# Design review: a three-helix minibinder against the nitrite reductase small subunit

The target is the small subunit of an assimilatory nitrite reductase [NAD(P)H] from Planctomycetota, possibly one domain of it. The binder is an 88-residue helical minibinder.

Target sequence: MSEFETVGKVSDFEENVGQAHPVNGRMVAVFMRNGEFSAIDDLCPHMGASLAEGHVEEDTVTCPWHAWRFCIKDGTWEDNPRVKVDSFEVRVVGEDVQVRVND

Starting binder sequence: SYEPVREMVEWIKENMGLDFDKPEDAFMALFILMTVMGYSTNAYFQVKMKVEEDPELLNELKRLLKELFGDPDKGAKKLEEFIKRVRQ

This is the structural model for those sequences.
Amino acid sequence: MSEFETVGKVSDFEENVGQAHPVNGRMVAVFMRNGEFSAIDDLCPHMGASLAEGHVEEDTVTCPWHAWRFCIKDGTWEDNPRVKVDSFEVRVVGEDVQVRVND
Amino acid sequence: SYEPVREMVEWIKENMGLDFDKPEDAFMALFILMTVMGYSTNAYFQVKMKVEEDPELLNELKRLLKELFGDPDKGAKKLEEFIKRVRQ
């Protein structure tokens, strides 16, 4: 089981603005909404676009290269939630935002 | 059991217009099907990267998807055997 890695401070994140971070060999998109942090795979399965650069509306992010939308909390595809990208555990310890990627 | 694969094949037929001769559509289908088979996104990208670089593997994927969509009961096991072989 991998350990949590710090990806930034709480103050480094803006509402609805994703940030891409390398964690344990994966690129991870980290989001903050309503004071809550979430993390999903940064690579859109279509062409590998960065989901962190996508438009966030409500709890979904739209891939910047095509129209697929994913839930930022659990990675589920809006059109059919049986389909998803990986999601990851996020926690806040003090001022540190931390992500764990198990491989 | 390959019931989730058969159900997803039906959903794709009803809701998407995929053309498996287009590599982009073949990879979309692969991602969707690997998800319901229980594979991670990382596993999908590992397979995609290998298949993109090998025209024989890409042609095999296209053929397997056409076969699966024509007869899901026979094609699902073949697709999973392909995924496992490519991931070796």

Every structure and every outcome below comes from a structure prediction model; no assay has tested any of it.

## The site

The binder meets a surface built mostly from target loops. At its centre are target Trp68, Trp77 and Val83, a largely hydrophobic patch. Pro45 and Leu43 lie to one side, with His46 and Met47 nearby. Charged residues surround these: Arg26, Asp41, Asp79, Arg82, Lys84 and Asp86.

Three binder helices cover this surface. On helix 1, Glu7 forms a salt bridge with target Arg82, Met8 rests against the same arginine, and Trp11 covers Trp77, Asp79 and Asn80. Helix 2 supplies Glu24, Met28, Phe31, Ile32 and Thr35, which run from His46 across the hydrophobic centre to Lys84. Helix 3 brings Thr41 to Asp41 and Asp86, Asn42 to Arg26, and Tyr44 and Phe45 to the Pro45 side.

Each candidate below is compared with the parent sequence, meaning the best design so far.

## Phe31→Met

Phe31 sits mid-helix 2, its ring against target Pro45, Trp68, Val83 and Lys84. The substitution keeps a hydrophobic side chain but removes the aromatic ring.

Predicted affinity falls sharply, and Phe31 stays. Met31 still reaches Pro45, Trp68 and Val83 but loses Lys84, and Thr41 loses its packing against Asp86. The likely reason is that a flexible, non-aromatic chain fills this spot less well than a ring.

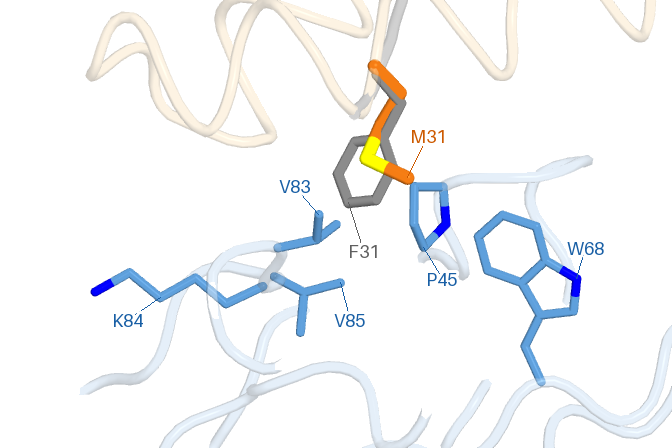
Close-up of Phe31→Met, with the old side chain gray, the new one orange and target residues Pro45, Trp68, Val83, Lys84 and Val85 blue. In every panel, a dashed line is a polar contact in that particular model; the text follows the consensus of the predictions, so the two can differ.

## Glu24→Asp

Glu24, on helix 2, hydrogen-bonds to target His46 and lies against it. Aspartate keeps the negative charge on a shorter side chain.

Predicted affinity is essentially unchanged, so the parent sequence keeps Glu24. Asp24 remains against His46 without the hydrogen bond, probably because it is shorter. That bond appears to add little to the prediction.

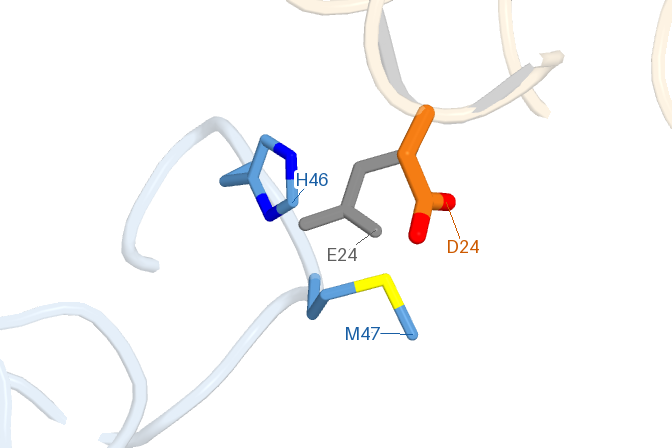
Close-up of Glu24→Asp beside target His46 and Met47.

## Phe45→Trp

On helix 3, Phe45 covers target Leu43 and Pro45. Tryptophan offers a larger aromatic surface.

The prediction barely moves, and Phe45 is retained. Trp45 holds both contacts and adds Gly48. The position seems to tolerate a bigger ring without rewarding it.

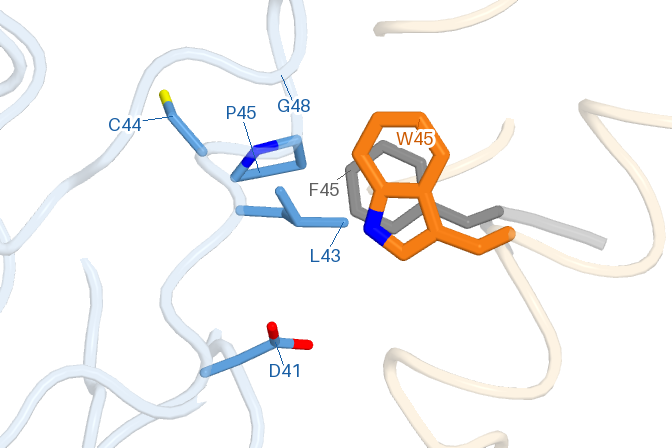
Close-up of Phe45→Trp with target Asp41, Leu43, Cys44, Pro45 and Gly48.

## Phe45→Ile

The same phenylalanine, touching Leu43 and Pro45, is now replaced by a branched aliphatic residue.

Here predicted affinity falls, and the substitution is dropped. Ile45 keeps Leu43 but no longer touches Pro45. Being smaller and lacking a ring, it probably cannot cover both residues.

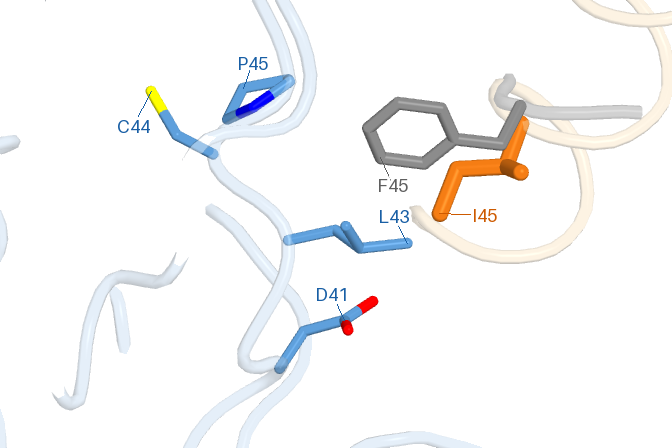
Close-up of Phe45→Ile with target Asp41, Leu43, Cys44 and Pro45.

## Ile32→Leu

Ile32 faces the hydrophobic centre from helix 2, touching target Trp68, Trp77 and Val83. Leucine has the same number of carbon atoms, branched at a different point.

Predicted affinity falls, so Ile32 remains. Leu32 loses Trp68 while keeping Trp77 and Val83. Elsewhere, Met8 loses Arg82, Met16 loses Trp77 and Phe31 loses Lys84, although Glu24 gains Met47 and the backbone of Asn42 gains a hydrogen bond to Asp86. With size and polarity nearly equal, side-chain shape is the likely difference.

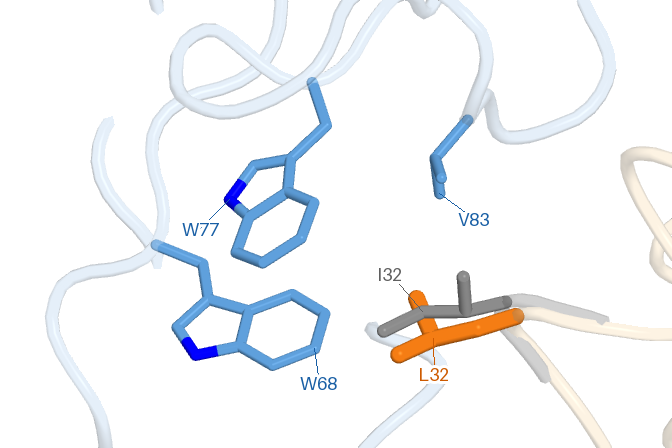
Close-up of Ile32→Leu with target Trp68, Trp77 and Val83.

## Phe45→Leu

Phe45, still against Leu43 and Pro45, is exchanged for leucine, another aliphatic residue.

The result is a fall in predicted affinity, and the parent sequence stands. Leu45 touches Leu43 but not Pro45, and Thr35 loses its contact with Lys84. As with isoleucine, the missing aromatic surface is the probable cause.

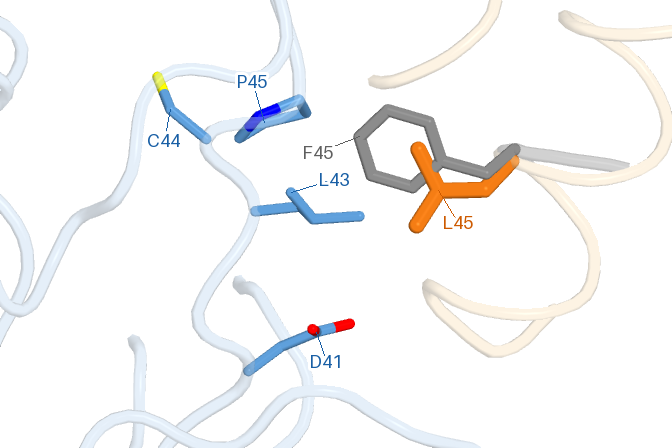
Close-up of Phe45→Leu with target Asp41, Leu43, Cys44 and Pro45.

## Ser40→His

Ser40 lies in the loop before helix 3 and makes only marginal contact with target Asp86. Histidine is larger and can hydrogen-bond.

Predicted affinity holds level, and Ser40 is kept. His40 does gain both packing and a hydrogen bond to Asp86. Thr41 already engages that aspartate, so the additional contact may be largely redundant.

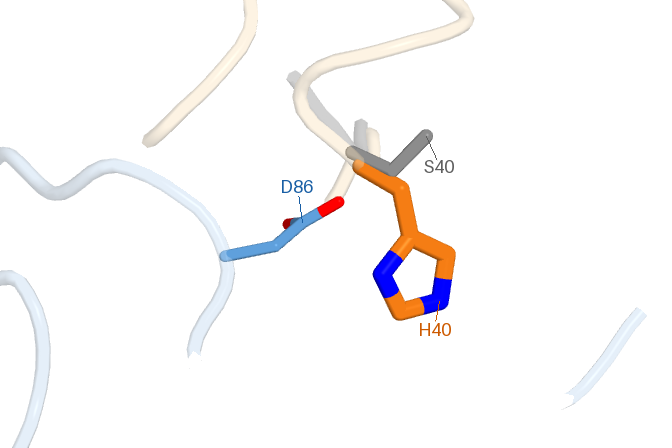
Close-up of Ser40→His with target Asp86.

## Trp11→Arg + Thr41→Asn

This candidate changes two distant positions. Trp11, on helix 1, covers target Trp77, Asp79 and Asn80. Thr41, at helix 3, packs against Asp41 and Asp86 and hydrogen-bonds to Asp86 through both its side chain and its backbone.

Predicted affinity drops steeply, and neither substitution is carried forward. The model cannot place Arg11 or Asn41 reliably, so no new contacts can be described. Losing a large aromatic surface at position 11 is a plausible contributor, but the pair does not show how the damage divides.

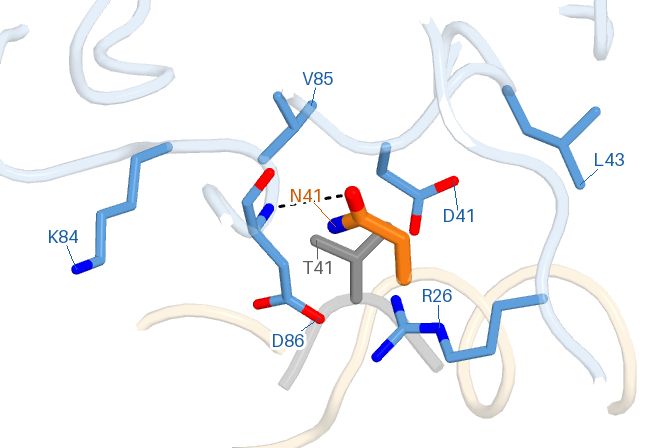
Close-up of Thr41→Asn with target Arg26, Asp41, Leu43, Lys84, Val85 and Asp86.

## Thr35→Ser

Thr35, on helix 2, rests against target Val83 and Lys84. Serine keeps the hydroxyl and removes a methyl group.

Predicted affinity rises, and Ser35 joins the parent sequence. Its side chain hydrogen-bonds to the backbone of Lys84 while still touching Val83, and neighbouring Val36 gains contact with Arg82. The smaller residue probably allows a closer fit while keeping its polar group.

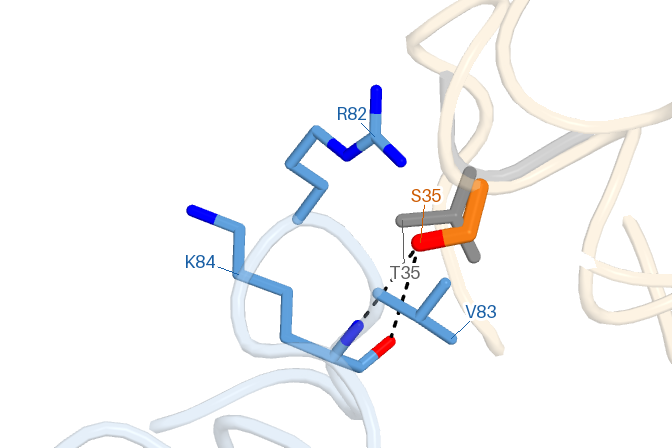
Close-up of Thr35→Ser with target Arg82, Val83 and Lys84.

## Met28→Pro + Phe31→Trp

Both substitutions fall on helix 2. In the current parent sequence, Met28 touches target Trp68, while Phe31 covers Pro45, Trp68, Val83 and Val85. One change introduces a helix-disfavouring proline; the other enlarges an aromatic residue.

No meaningful shift in predicted affinity follows, and both original residues stay. Pro28 keeps Trp68. Trp31 gains Phe70 and Trp77 but gives up Val85, and Ser35 loses its hydrogen bond to the Lys84 backbone. Gains and losses may offset one another, though the pair cannot reveal either substitution's own effect.

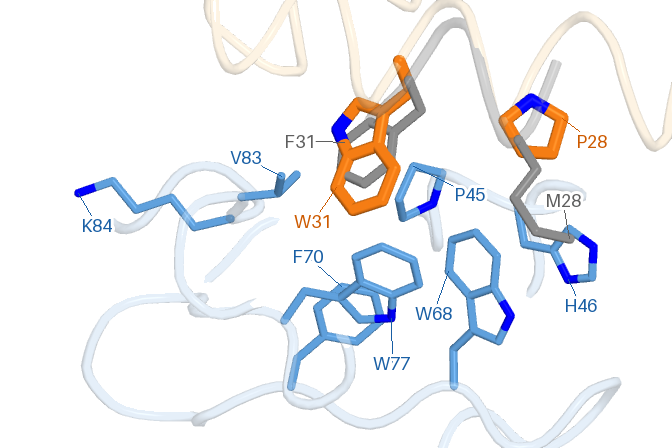
Close-up of Met28→Pro and Phe31→Trp with target Pro45, His46, Trp68, Phe70, Trp77, Val83 and Lys84.

## Met28→Asp

Met28, touching Trp68 near His46, is now replaced alone, by a short, negatively charged residue.

Predicted affinity rises, and Asp28 is carried forward with Ser35. The new side chain hydrogen-bonds to His46 and keeps its contact with Trp68. An acidic group beside a histidine is a reasonable explanation for the gain.

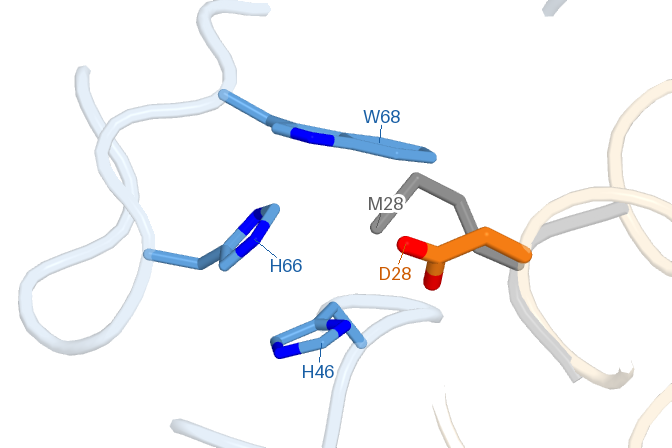
Close-up of Met28→Asp with target His46, His66 and Trp68.

## Met8→Ser

Met8 lies on helix 1 against target Arg82, next to the salt bridge made by Glu7. Serine is much smaller and polar.

Predicted affinity falls, and Met8 remains. Ser8 makes no lasting contact with the target, and Ile32 loses Trp68. The short side chain probably cannot replace methionine's coverage of Arg82.

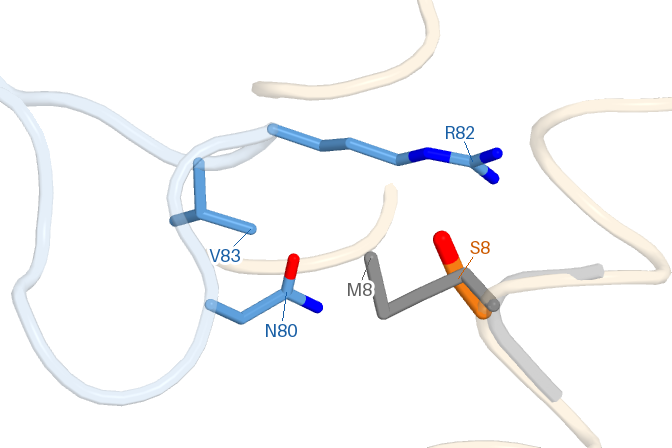
Close-up of Met8→Ser with target Asn80, Arg82 and Val83.

## Phe31→Lys

Phe31 again spans target Pro45, Trp68 and Val83. Lysine is long enough to reach across the surface but carries a positive charge.

The fall in predicted affinity is severe, and Phe31 is kept. Lys31 touches Pro45 and hydrogen-bonds to the backbone of Lys84, yet loses Trp68 and Val83. One polar contact evidently does not make up for the lost hydrophobic, aromatic coverage.

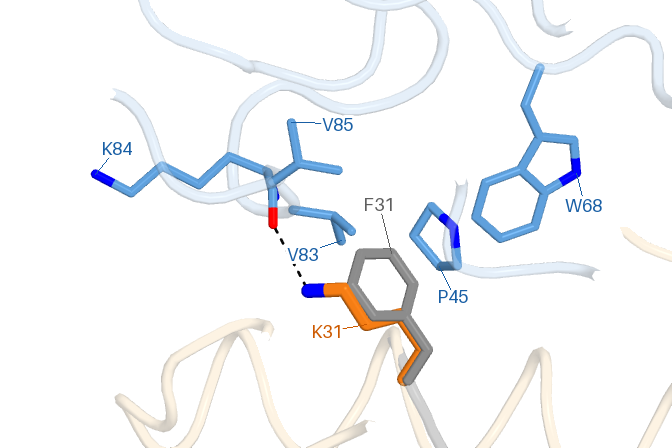
Close-up of Phe31→Lys with target Pro45, Trp68, Val83, Lys84 and Val85.

## Asn42→Arg + Lys48→Leu

Both positions are on helix 3. Asn42 packs against target Arg26, and Lys48 lies at the fringe of the interface, grazing Pro45. The first substitution adds a positive charge; the second removes one.

Predicted affinity rises, and both substitutions enter the parent sequence. Arg42 still packs against Arg26 despite the like charges, and Leu48 remains marginal. Phe31 gains Lys84 and Val85, Phe45 gains Gly48, and Asp28 loses its hydrogen bond to His46. The direct contacts do not explain the improvement, nor can it be assigned to either substitution.

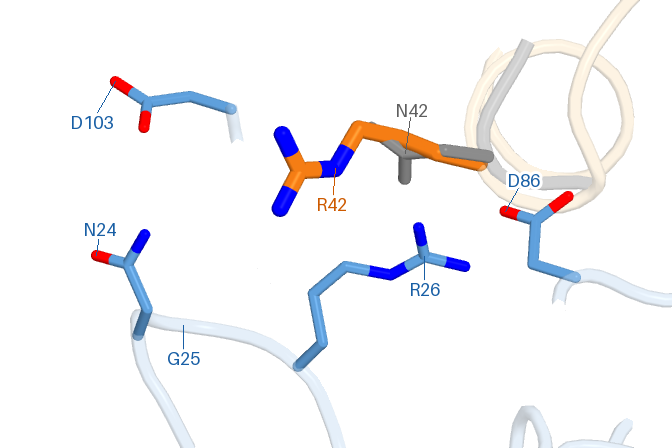
Close-up of Asn42→Arg with target Asn24, Gly25, Arg26, Asp86 and Asp103.

## Asp28→Glu + Glu52→Gln

Asp28 now touches Trp68 alone, while Glu52, on helix 3, only just reaches target Met47. The candidate lengthens the acid at position 28 and neutralises the one at position 52.

Predicted affinity stays about where it was, so Asp28 and Glu52 remain. Glu28 restores a hydrogen bond to His46 and packs against it as well as Trp68; Gln52 settles against Met47. These extra contacts bring no visible benefit, and the contacts do not say why.

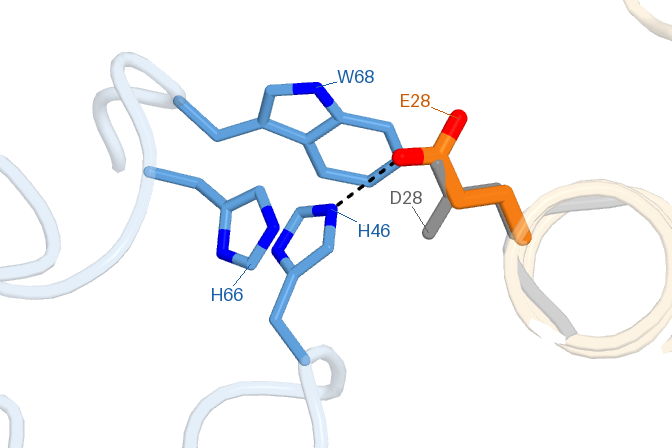
Close-up of Asp28→Glu with target His46, His66 and Trp68.

## Ile32→Met + Ser35→His

Ile32 touches target Trp68, Trp77 and Val83. One turn along helix 2, Ser35 contacts Val83 and hydrogen-bonds to the Lys84 backbone. Both are replaced by larger side chains.

Predicted affinity falls sharply, and the parent sequence is unchanged. Met32 loses Trp68. His35 hydrogen-bonds to the backbones of Arg82 and Lys84, but Met8 loses Arg82 and Phe31 loses Lys84 and Val85. The added bulk may disturb the surrounding packing, though the two effects cannot be separated.

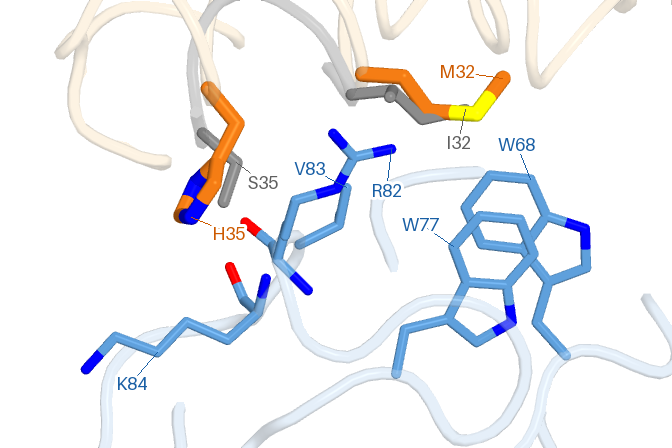
Close-up of Ile32→Met and Ser35→His with target Trp68, Trp77, Arg82, Val83 and Lys84.

## The final design

The best design carries Met28→Asp, Thr35→Ser, Asn42→Arg and Lys48→Leu. Its predicted affinity is far above that of the starting sequence, and its interface is modelled with confidence.

Final binder sequence: SYEPVREMVEWIKENMGLDFDKPEDAFDALFILMSVMGYSTRAYFQVLMKVEEDPELLNELKRLLKELFGDPDKGAKKLEEFIKRVRQ

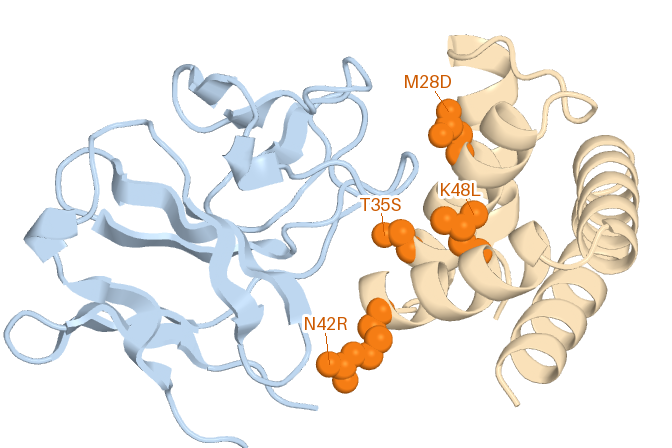
The whole final complex, target pale blue and binder pale orange, with side chains that differ from the start shown as orange spheres.

## What this target wants from a binder

The predictions favor an aromatic, hydrophobic core. Position 31 should carry a ring over Pro45, Trp68 and Val83: methionine and lysine both cost heavily, while tryptophan holds level, though only tested alongside Pro28. Position 45 follows the same pattern more mildly, accepting phenylalanine or tryptophan but not isoleucine or leucine. Isoleucine is the preferred residue at position 32; leucine weakens the prediction, and methionine appears only in a poor pair.

Around that core, size matters. Position 35 favors small, polar serine over threonine, and histidine there fares badly in combination with Met32. Position 8 needs more reach than serine offers towards Arg82. Trp11 and Thr41 are best left alone, although their joint replacement cannot show which matters more.

Near His46, aspartate at position 28 improves on methionine. Its hydrogen bond is not the whole story, since a later gain arrives without it and glutamate, tested with Gln52, restores it to no benefit. Arg42 and Leu48 are worth keeping together, with the reason still open.

Finally, more contacts do not guarantee a better prediction: His40 and Trp45 each add some and gain nothing. What the predictions favor is protecting the hydrophobic centre first, then making small, polar adjustments at its edge.